Target, a DUF2513 domain-containing protein: MKRDLDLVRCILISVEKSDGPIGDAMLAKCCEDISRLAFHVELMQAHGLLTASVKRDACGDPLSLEVGGLTWEGYDYLDAIRSPQVWNRAKDAISRAVGDTSLSIVKQTCTTVATGLIMSNLGL

Starting nanobody (VHH), numbered sequentially rather than by an antibody scheme: QVQLVESGGGLVQPGGSLRLSCAASGRGFSISFINWVRQPPGKGLEWVSGIDMVTDEIVYADSVEGRFTIIRDNDKKMVYLQMTSLKTEDTAVYYCAKDLGFFGEDASGLKSEGQGTQVTVSS

Computed backbone of the complex, before any changes:
């Protein structure tokens, strides 16, 4: 299962908007497939973006999940990718250039795109 | 991956109105950035507008702001482009597309995603 950067972004935005822990029922707007959702949430936790728990059955299949909140690093990453204009430019550039990427490259690329937009506006 | 099919084009008089439809199928409608682009006769592709389905933010090109409106319908997995005060320069083939990322400046591969819908504004 490949990482879906749009799904990662939707999860981060949804968790930030919540006043408390958010479960798979609320995250269904991002992804109705609990297996895909659990895959991404567990990777995001392993990379230090959020805190979460996934309940699994005896076969290892996910039954439910809950995201407790964003970490400091999760907020920093979200702030870099929040803008639709920045996100679409950065995501496209990353996909064309490397095909596979790290979170630090995604964040750096979004920062570079945002800087370019700011510099363009200043020329006005 | 979300698949997008546009429809609803036709012939209208200057000053008229028309509503284009973008029907989504597959996975990822609610997390996509969906764009409208157009190709006027004998010209390259021009970005028209887009909606971030995650944040609900809508962006319009200057040439259409105030005249065109994006409307979303999550239940039907549809995005609409409501066009009003149409001008002859709005004549083009219109496409909806995912993940342009400003591809509107260089969208040479866009035709592989759909056939487009013709809008003709003429007396």
């Amino acid at each position: 299962m490949k990482r879906d950067l749009d799904l990662v972004r939707c999860i981060l935005i949804s968790v930030e908007k919540s006043d408390g822990p958010i479960g798979d029922a609320m995250l269904a707007k991002c992804c109705e497939d609990i297996s895909r959702l659990a895959f991404h949430v567990e990777l995001m936790q392993a990379h230090g973006l959020l805190t979460a728990s996934v309940k699994r059955d005896a076969c290892g299949d996910p039954l439910s999940l809950e995201v407790g909140g964003l970490t400091w690093e999760g907020y920093d990453y979200l702030d870099a990718i929040r803008s639709p204009q920045v996100w679409n430019r950065a995501k496209d550039a990353i996909s064309r250039a490397v095909g596979d990427t790290s979170l630090s490259i995604v964040k750096q690329t979004c920062t570079t795109v945002a800087t370019g937009l700011i510099m363009s506006n200043l020329g006005l | 991956q979300v698949q997008l099919v546009e429809s609803g084009g036709g012939l209208v008089q200057p000053g008229g109105s028309l509503r284009l439809s973008c029907a989504a199928s597959g996975r990822g409608f609610s997390i996509s950035f969906i764009n409208w682009v157009r190709q006027p006769p004998g010209k390259g592709l021009e970005w028209v507008s887009g909606i971030d389905m995650v944040t609900d933010e809508i962006v319009y090109a200057d040439s259409v702001e105030g005249r065109f409106t994006i409307i979303r319908d999550n239940d039907k997995k549809m995005v609409y482009l409501q066009m009003t005060s149409l001008k002859t320069e709005d004549t083009a083939v219109y496409y909806c597309a995912k993940d342009l990322g400003f591809f509107g400046e260089d969208a040479s591969g866009l035709k592989s995603e759909g056939q487009g819908t013709q809008v003709t504004v003429s007396s």

All structures and effects on binding described here were computed predictions, plausible but not measured.

## Mutant 1

Val54Pro+Leu100Gly+Phe103Gly likely favored complex formation relative to the starting design. Binder Val54 had packed against target Cys10 and Ile13. Proline kept Cys10 and added a backbone hydrogen bond to target Lys17, while binder Thr55 took over Ile13. The glycines removed hydrophobic side chains that had made little or no contact. Binder Lys98 lost both its salt bridge to target Asp6 and its proximity to the like-charged target Lys91. No single edit could be credited, and all three were carried forward in the reference, the best design so far.

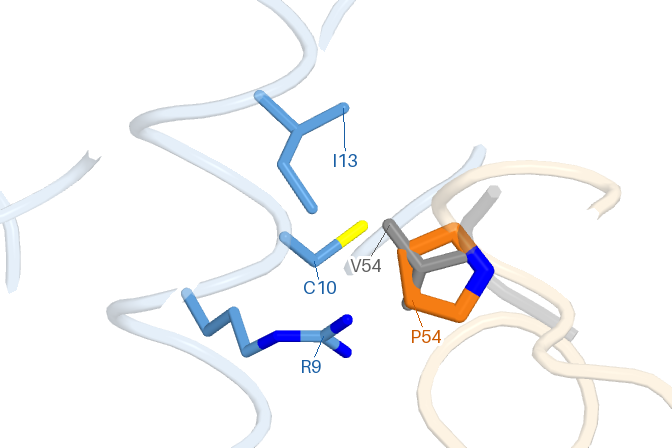
Val54Pro near target Arg9, Cys10 and Ile13, with the old side chain gray, the new one orange and target residues blue. Dashes in these pictures mark polar contacts in a single prediction; the description keeps to bonds found in a majority of the models.

## Mutant 2

Arg27Ser+Ser30Pro+Ile31Met+Pro54Met was likely very detrimental to binding relative to the reference. Binder Ile31 had nestled against target Asp6, Leu7, Cys10 and Cys30, and binder Ser30 had hydrogen-bonded to the backbone of target Lys29. Proline cannot donate such a bond, but the mutant could not be placed reliably, so the cause remained uncertain.

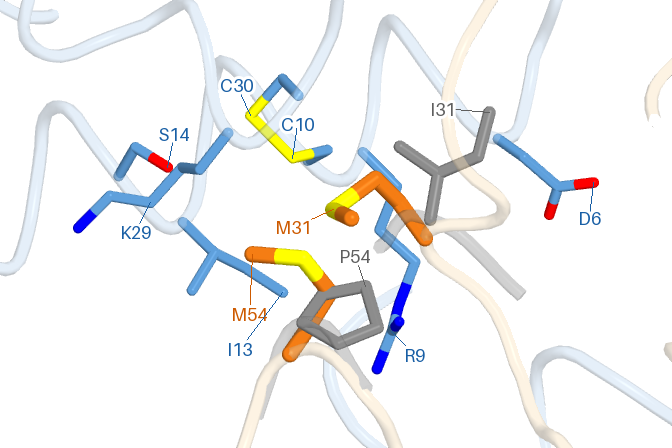
Ile31Met and Pro54Met near target Asp6, Cys10, Ile13 and Cys30.

## Mutant 3

With Ile31Met+Asp52Ile+Pro54Trp+Phe102Tyr, the complex was predicted to weaken greatly. No dependable arrangement emerged. Binder Asp52 had formed a salt bridge with target Arg9, which isoleucine cannot make, and the new side chains at 31 and 54 may have crowded target Cys10.

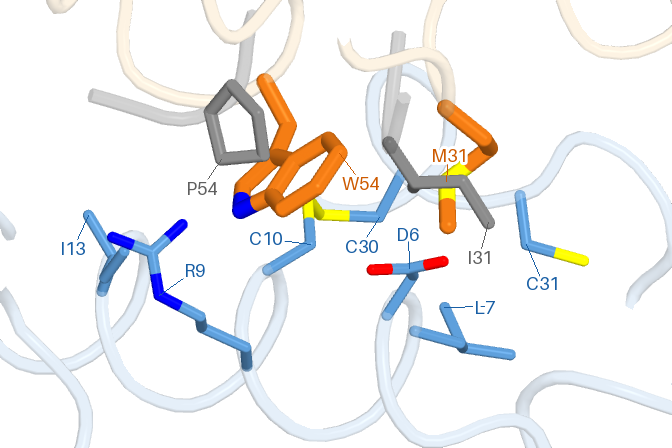
Pro54Trp and Ile31Met near target Cys10, Ile13 and Cys30.

## Mutant 4

Against the reference, Phe33Val+Asp52Phe was computed to be far worse. Both original binder residues had rested on target Pro84, and the mutant had no trustworthy placement. Leaving target Arg9 without its acidic partner was one plausible cause.

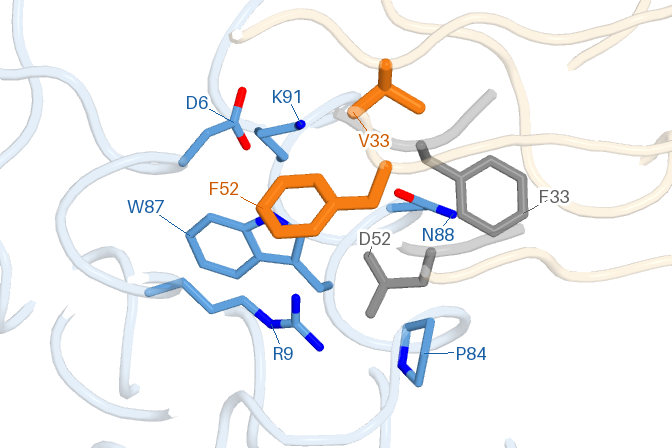
Asp52Phe and Phe33Val near target Arg9, Pro84 and Asn88.

## Mutant 5

The Arg27Asp+Asp52Ile+Pro54Glu mutant showed much poorer predicted binding. Binder Arg27 had lain against target Arg36, so an acid there might have relieved repulsion. However, the carboxylate at 52 and the proline against target Cys10 were also removed, and the docking became unreliable.

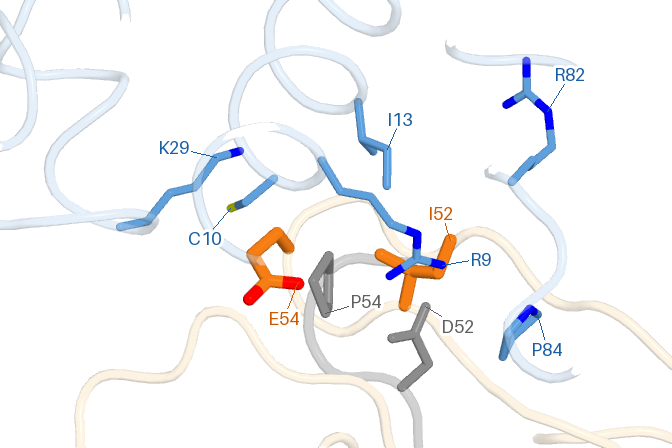
Pro54Glu and Asp52Ile near target Arg9, Cys10 and Pro84.

## Mutant 6

Thr55Glu+Phe102Ile was expected to lower affinity. Binder Glu55 still touched target Ile13 and added salt bridges to Lys17 and Arg82, plus a backbone hydrogen bond to Lys17. Binder Ile102 reached target Pro84 and Asn88 as well as Gln85, and binder Lys98 regained its bridge to target Asp6. These gains did not explain the decline.

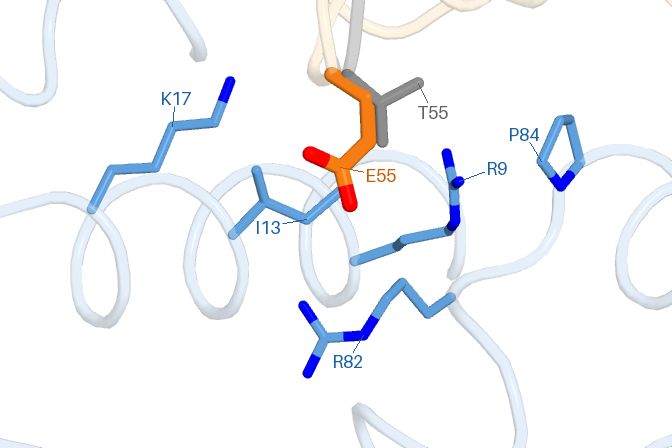
Thr55Glu near target Ile13, Lys17 and Arg82.

## Mutant 7

Ser30Trp+Gly100Tyr+Glu105Tyr likely disfavored complex formation. Binder position 30 traded its hydrogen bond to target Lys29 for packing on that residue, and position 105 lost its salt bridge to target Arg89. Neither tyrosine found a lasting partner, so polar contacts may have been given up for too little return.

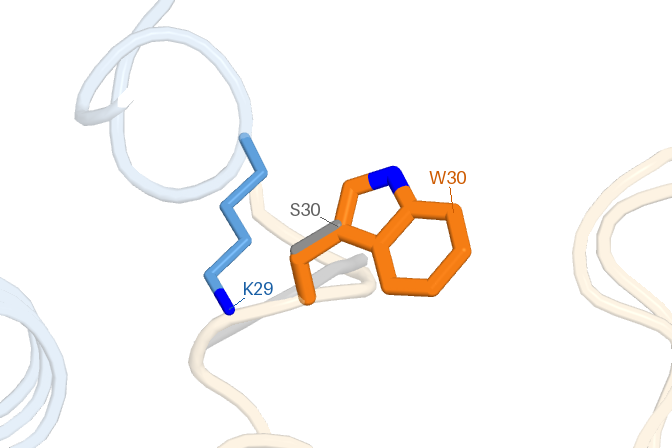
Ser30Trp beside target Lys29.

## Mutant 8

Ile31Trp+Asp52Ile+Pro54Arg was likely very harmful to binding compared with the reference. No credible binding geometry was found. Binder Ile31 and Pro54 had both touched target Cys10, where two large replacements may not have fitted, and target Arg9 again lost its partner.

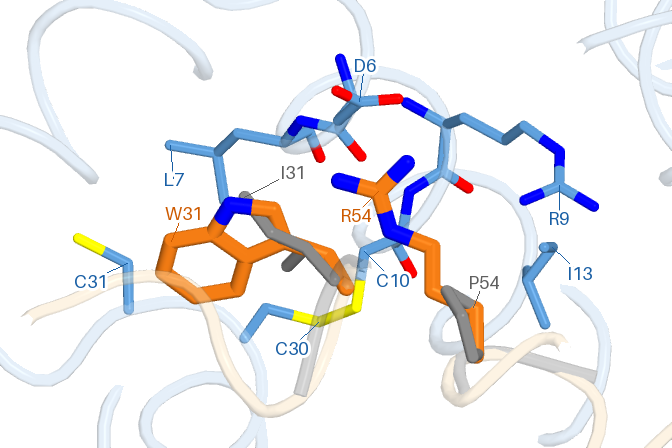
Pro54Arg and Ile31Trp, laid onto the reference pose, near target Cys10, Ile13 and Cys30.

## Mutant 9

Owing to Arg27Tyr+Ile31Lys+Thr55Gln+Asp99Asn, the modelled complex weakened sharply. Its geometry was uncertain even though binder Asp52 remained. Binder Lys31 would have brought a charge to a largely nonpolar patch, and Asn99 could not reproduce the aspartate's salt bridge to target Lys91. Either could have contributed.

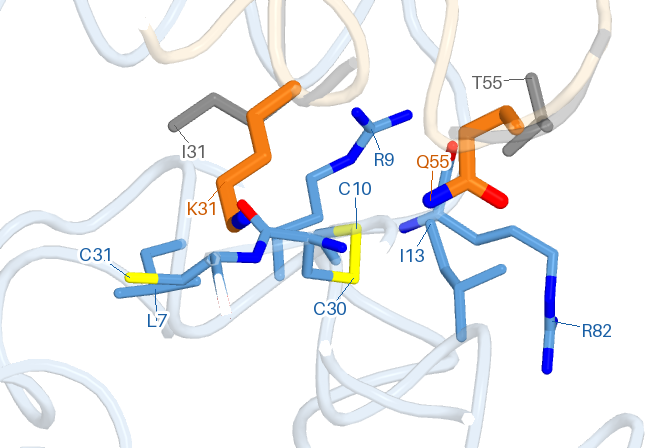
Ile31Lys and Thr55Gln, laid onto the reference pose, near target Leu7, Cys10 and Ile13.

## Mutant 10

Phe33Val+Asp99Glu was predicted to be worse than the reference. Binder position 33 shifted its packing from target Pro84 to Asn88. Binder Glu99, like the aspartate, paired with target Lys91 while lying near the like-charged target Asp6. Valine may have compensated poorly for the lost ring, though the longer acid could also have mattered.

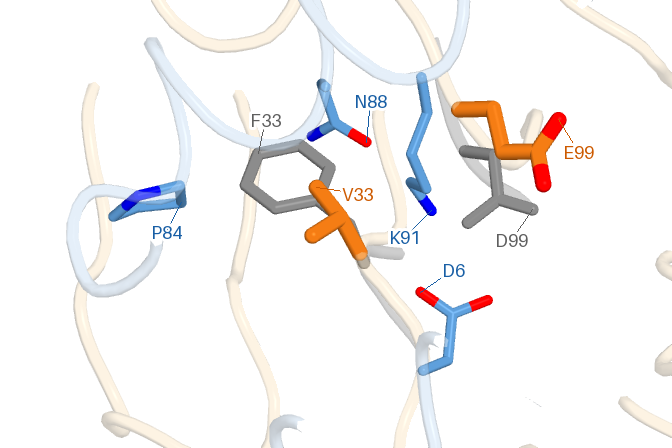
Asp99Glu and Phe33Val near target Asp6, Pro84, Asn88 and Lys91.

## Mutant 11

The Ser30Phe+Phe33Thr mutant showed better predicted binding and became the reference. Binder Phe30 lay against target Lys29 in place of the serine's hydrogen bond. Binder Thr33 gave up target Pro84 but hydrogen-bonded to Asn88, which also gained a backbone hydrogen bond from binder Gly100. Threonine resembles valine in shape but carries a hydroxyl, suggesting that target Asn88 preferred a polar partner, although neither edit was tested alone.

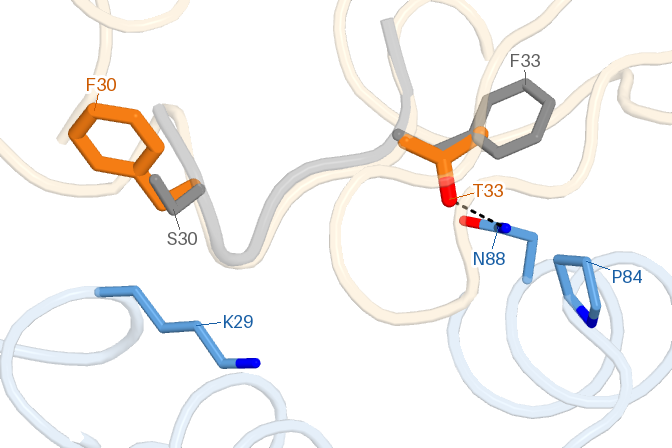
Phe33Thr and Ser30Phe near target Lys29, Pro84 and Asn88.

## Mutant 12

Ile31Thr+Gly104Ser was expected to leave affinity about the same and was not kept. Binder Thr31 preserved the packing on target Asp6, Leu7, Cys10 and Cys30, perhaps because it is branched like isoleucine. Position 104 made no stable contact before or after.

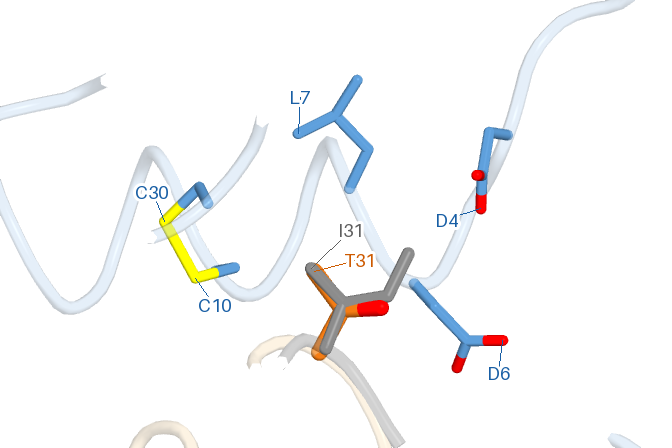
Ile31Thr near target Asp6, Leu7, Cys10 and Cys30.

## Mutant 13

Asp52Ile+Lys98Asn likely disfavored complex formation strongly. The binder could no longer be positioned with confidence. Because its Lys98 had only grazed target Asp6, the loss of Asp52, with its bridge to target Arg9 and packing on Pro84, was the likelier cause.

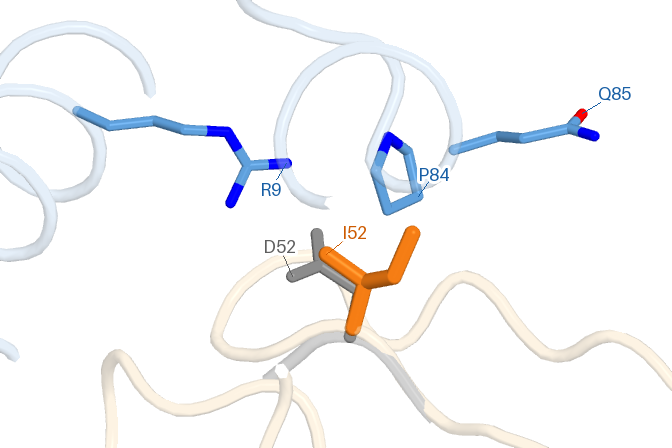
Asp52Ile, laid onto the reference pose, near target Arg9, Pro84 and Gln85.

## Mutant 14

Thr33Ser+Asp52Tyr+Gly100Ser was likely highly detrimental to binding relative to the reference. No convincing complex emerged. The serines could in principle have kept the hydrogen bonds to target Asn88, whereas tyrosine offered target Arg9 bulk without a countercharge.

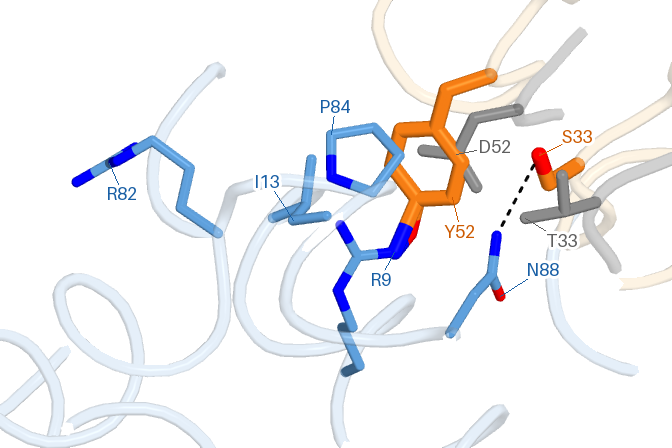
Asp52Tyr and Thr33Ser near target Arg9, Pro84 and Asn88.

## Mutant 15

With Asp52Thr+Glu57Asp+Gly100Ser+Glu105Ala, the complex was predicted to weaken severely. Binder Asp52 and Glu57 had both touched target Pro84, and the edits removed the charges pairing with target Arg9 and Arg89. Even with a small polar residue at 52, the placement was unreliable, though the other edits clouded that lesson.

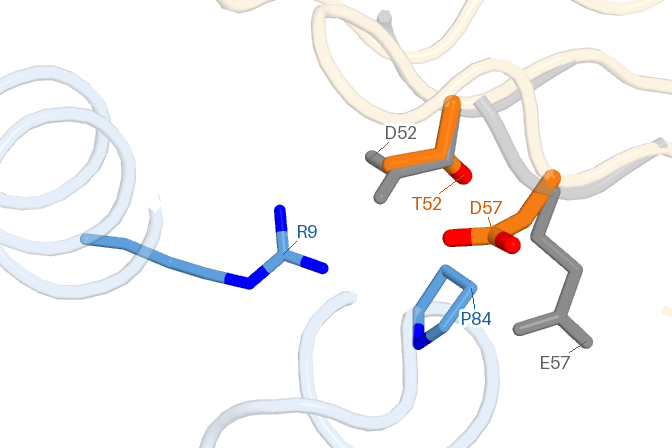
Glu57Asp and Asp52Thr, laid onto the reference pose, near target Arg9 and Pro84.

## Mutant 16

Glu105Ser+Lys111Ile was computed to be roughly equivalent to the reference, which stayed unchanged. Binder position 105 lost its packing and salt bridge with target Arg89, while position 111 had no persistent contact in either form. This bridge therefore appeared dispensable.

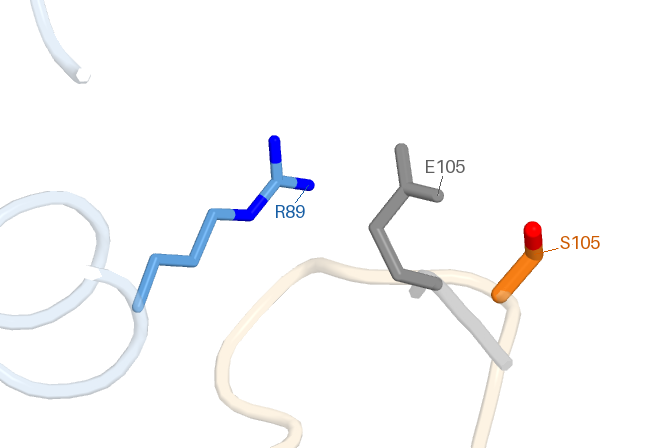
Glu105Ser beside target Arg89.

## Mutant 17

The Ile31Thr+Met53Gly+Gly101Pro+Gly104Ser mutant showed better predicted binding and became the reference. Binder Thr31 kept target Asp6, Cys10 and Cys30 but lost Leu7. Binder Phe30 now also reached both cysteines, and Pro54 replaced Thr55 against target Ile13. Positions 53, 101 and 104 had no lasting contacts before or after. Since Ile31Thr+Gly104Ser had been neutral, the edits at 53 or 101 may have helped by reshaping the loops.

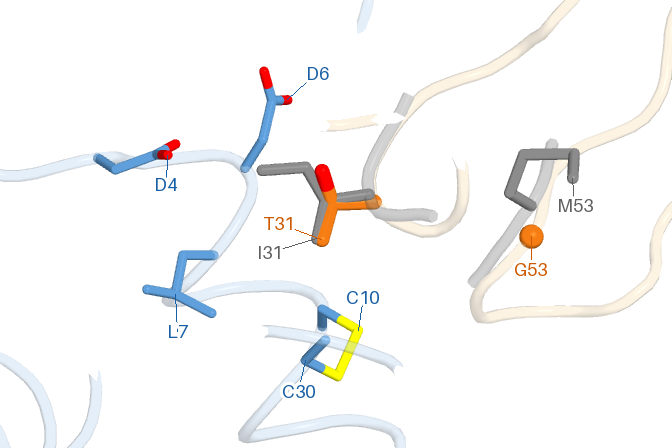
Ile31Thr and Met53Gly, shown with target Asp6, Leu7, Cys10 and Cys30.

## Mutant 18

Arg27Ser+Phe30Tyr+Thr55Gln was expected to lower affinity. Binder Tyr30 kept the phenylalanine's contacts, and Gln55 touched target Ile13 as well as Arg82. Binder Ser27 lost the packing on target Arg36 along with the repulsion, and the unedited binder Asp56 lost its salt bridge to target Lys17. Either loss might have accounted for the decline.

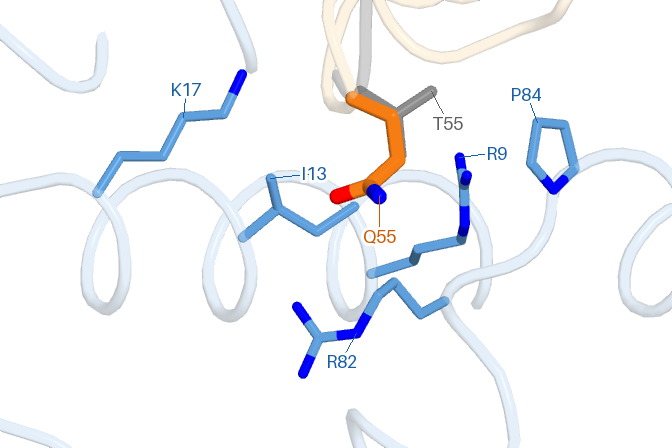
Thr55Gln near target Ile13, Lys17 and Arg82.

## What the predictions favored

Mutant 17, which also carried the edits of mutants 1 and 11, was the best design, with a confidently modelled interface and far better predicted binding than the start.

Final sequence: QVQLVESGGGLVQPGGSLRLSCAASGRGFFTSTINWVRQPPGKGLEWVSGIDGPTDEIVYADSVEGRFTIIRDNDKKMVYLQMTSLKTEDTAVYYCAKDGPFGSEDASGLKSEGQGTQVTVSS

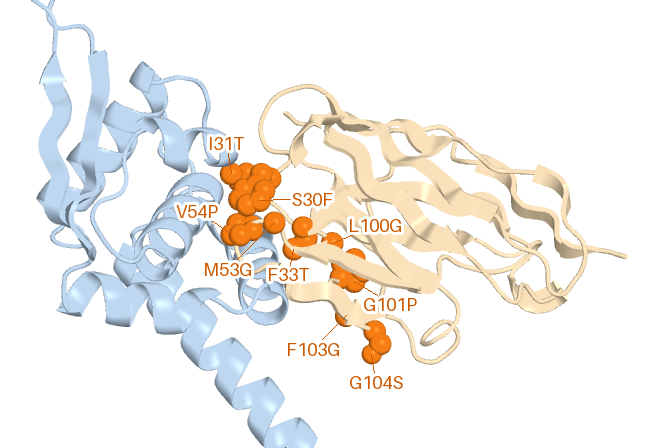
The final complex, with the target pale blue, the binder pale orange and side chains that differ from the start as orange spheres.

The predictions most consistently favored aspartate at binder position 52, paired with target Arg9. Every mutant that replaced it fared far worse, although each carried other edits. Binder Asp56 and Asp99 supplied further acids for target Lys17 and Lys91.

Around target Cys10, Ile13 and Cys30, the favored binder had phenylalanine at 30, a compact branched threonine or isoleucine at 31, and proline at 54. Target Asn88 was served by a small hydroxyl side chain at 33 and the backbone of Gly100, while binder Glu57 and Phe102 covered target Pro84.

Edits to avoid, all judged in combinations, included long or bulky residues at 31 and 54, glutamate or glutamine at 55, valine at 33 and replacement of binder Arg27. Extra salt bridges did not guarantee better predicted binding, whereas loop residues outside the contact surface appeared worth varying.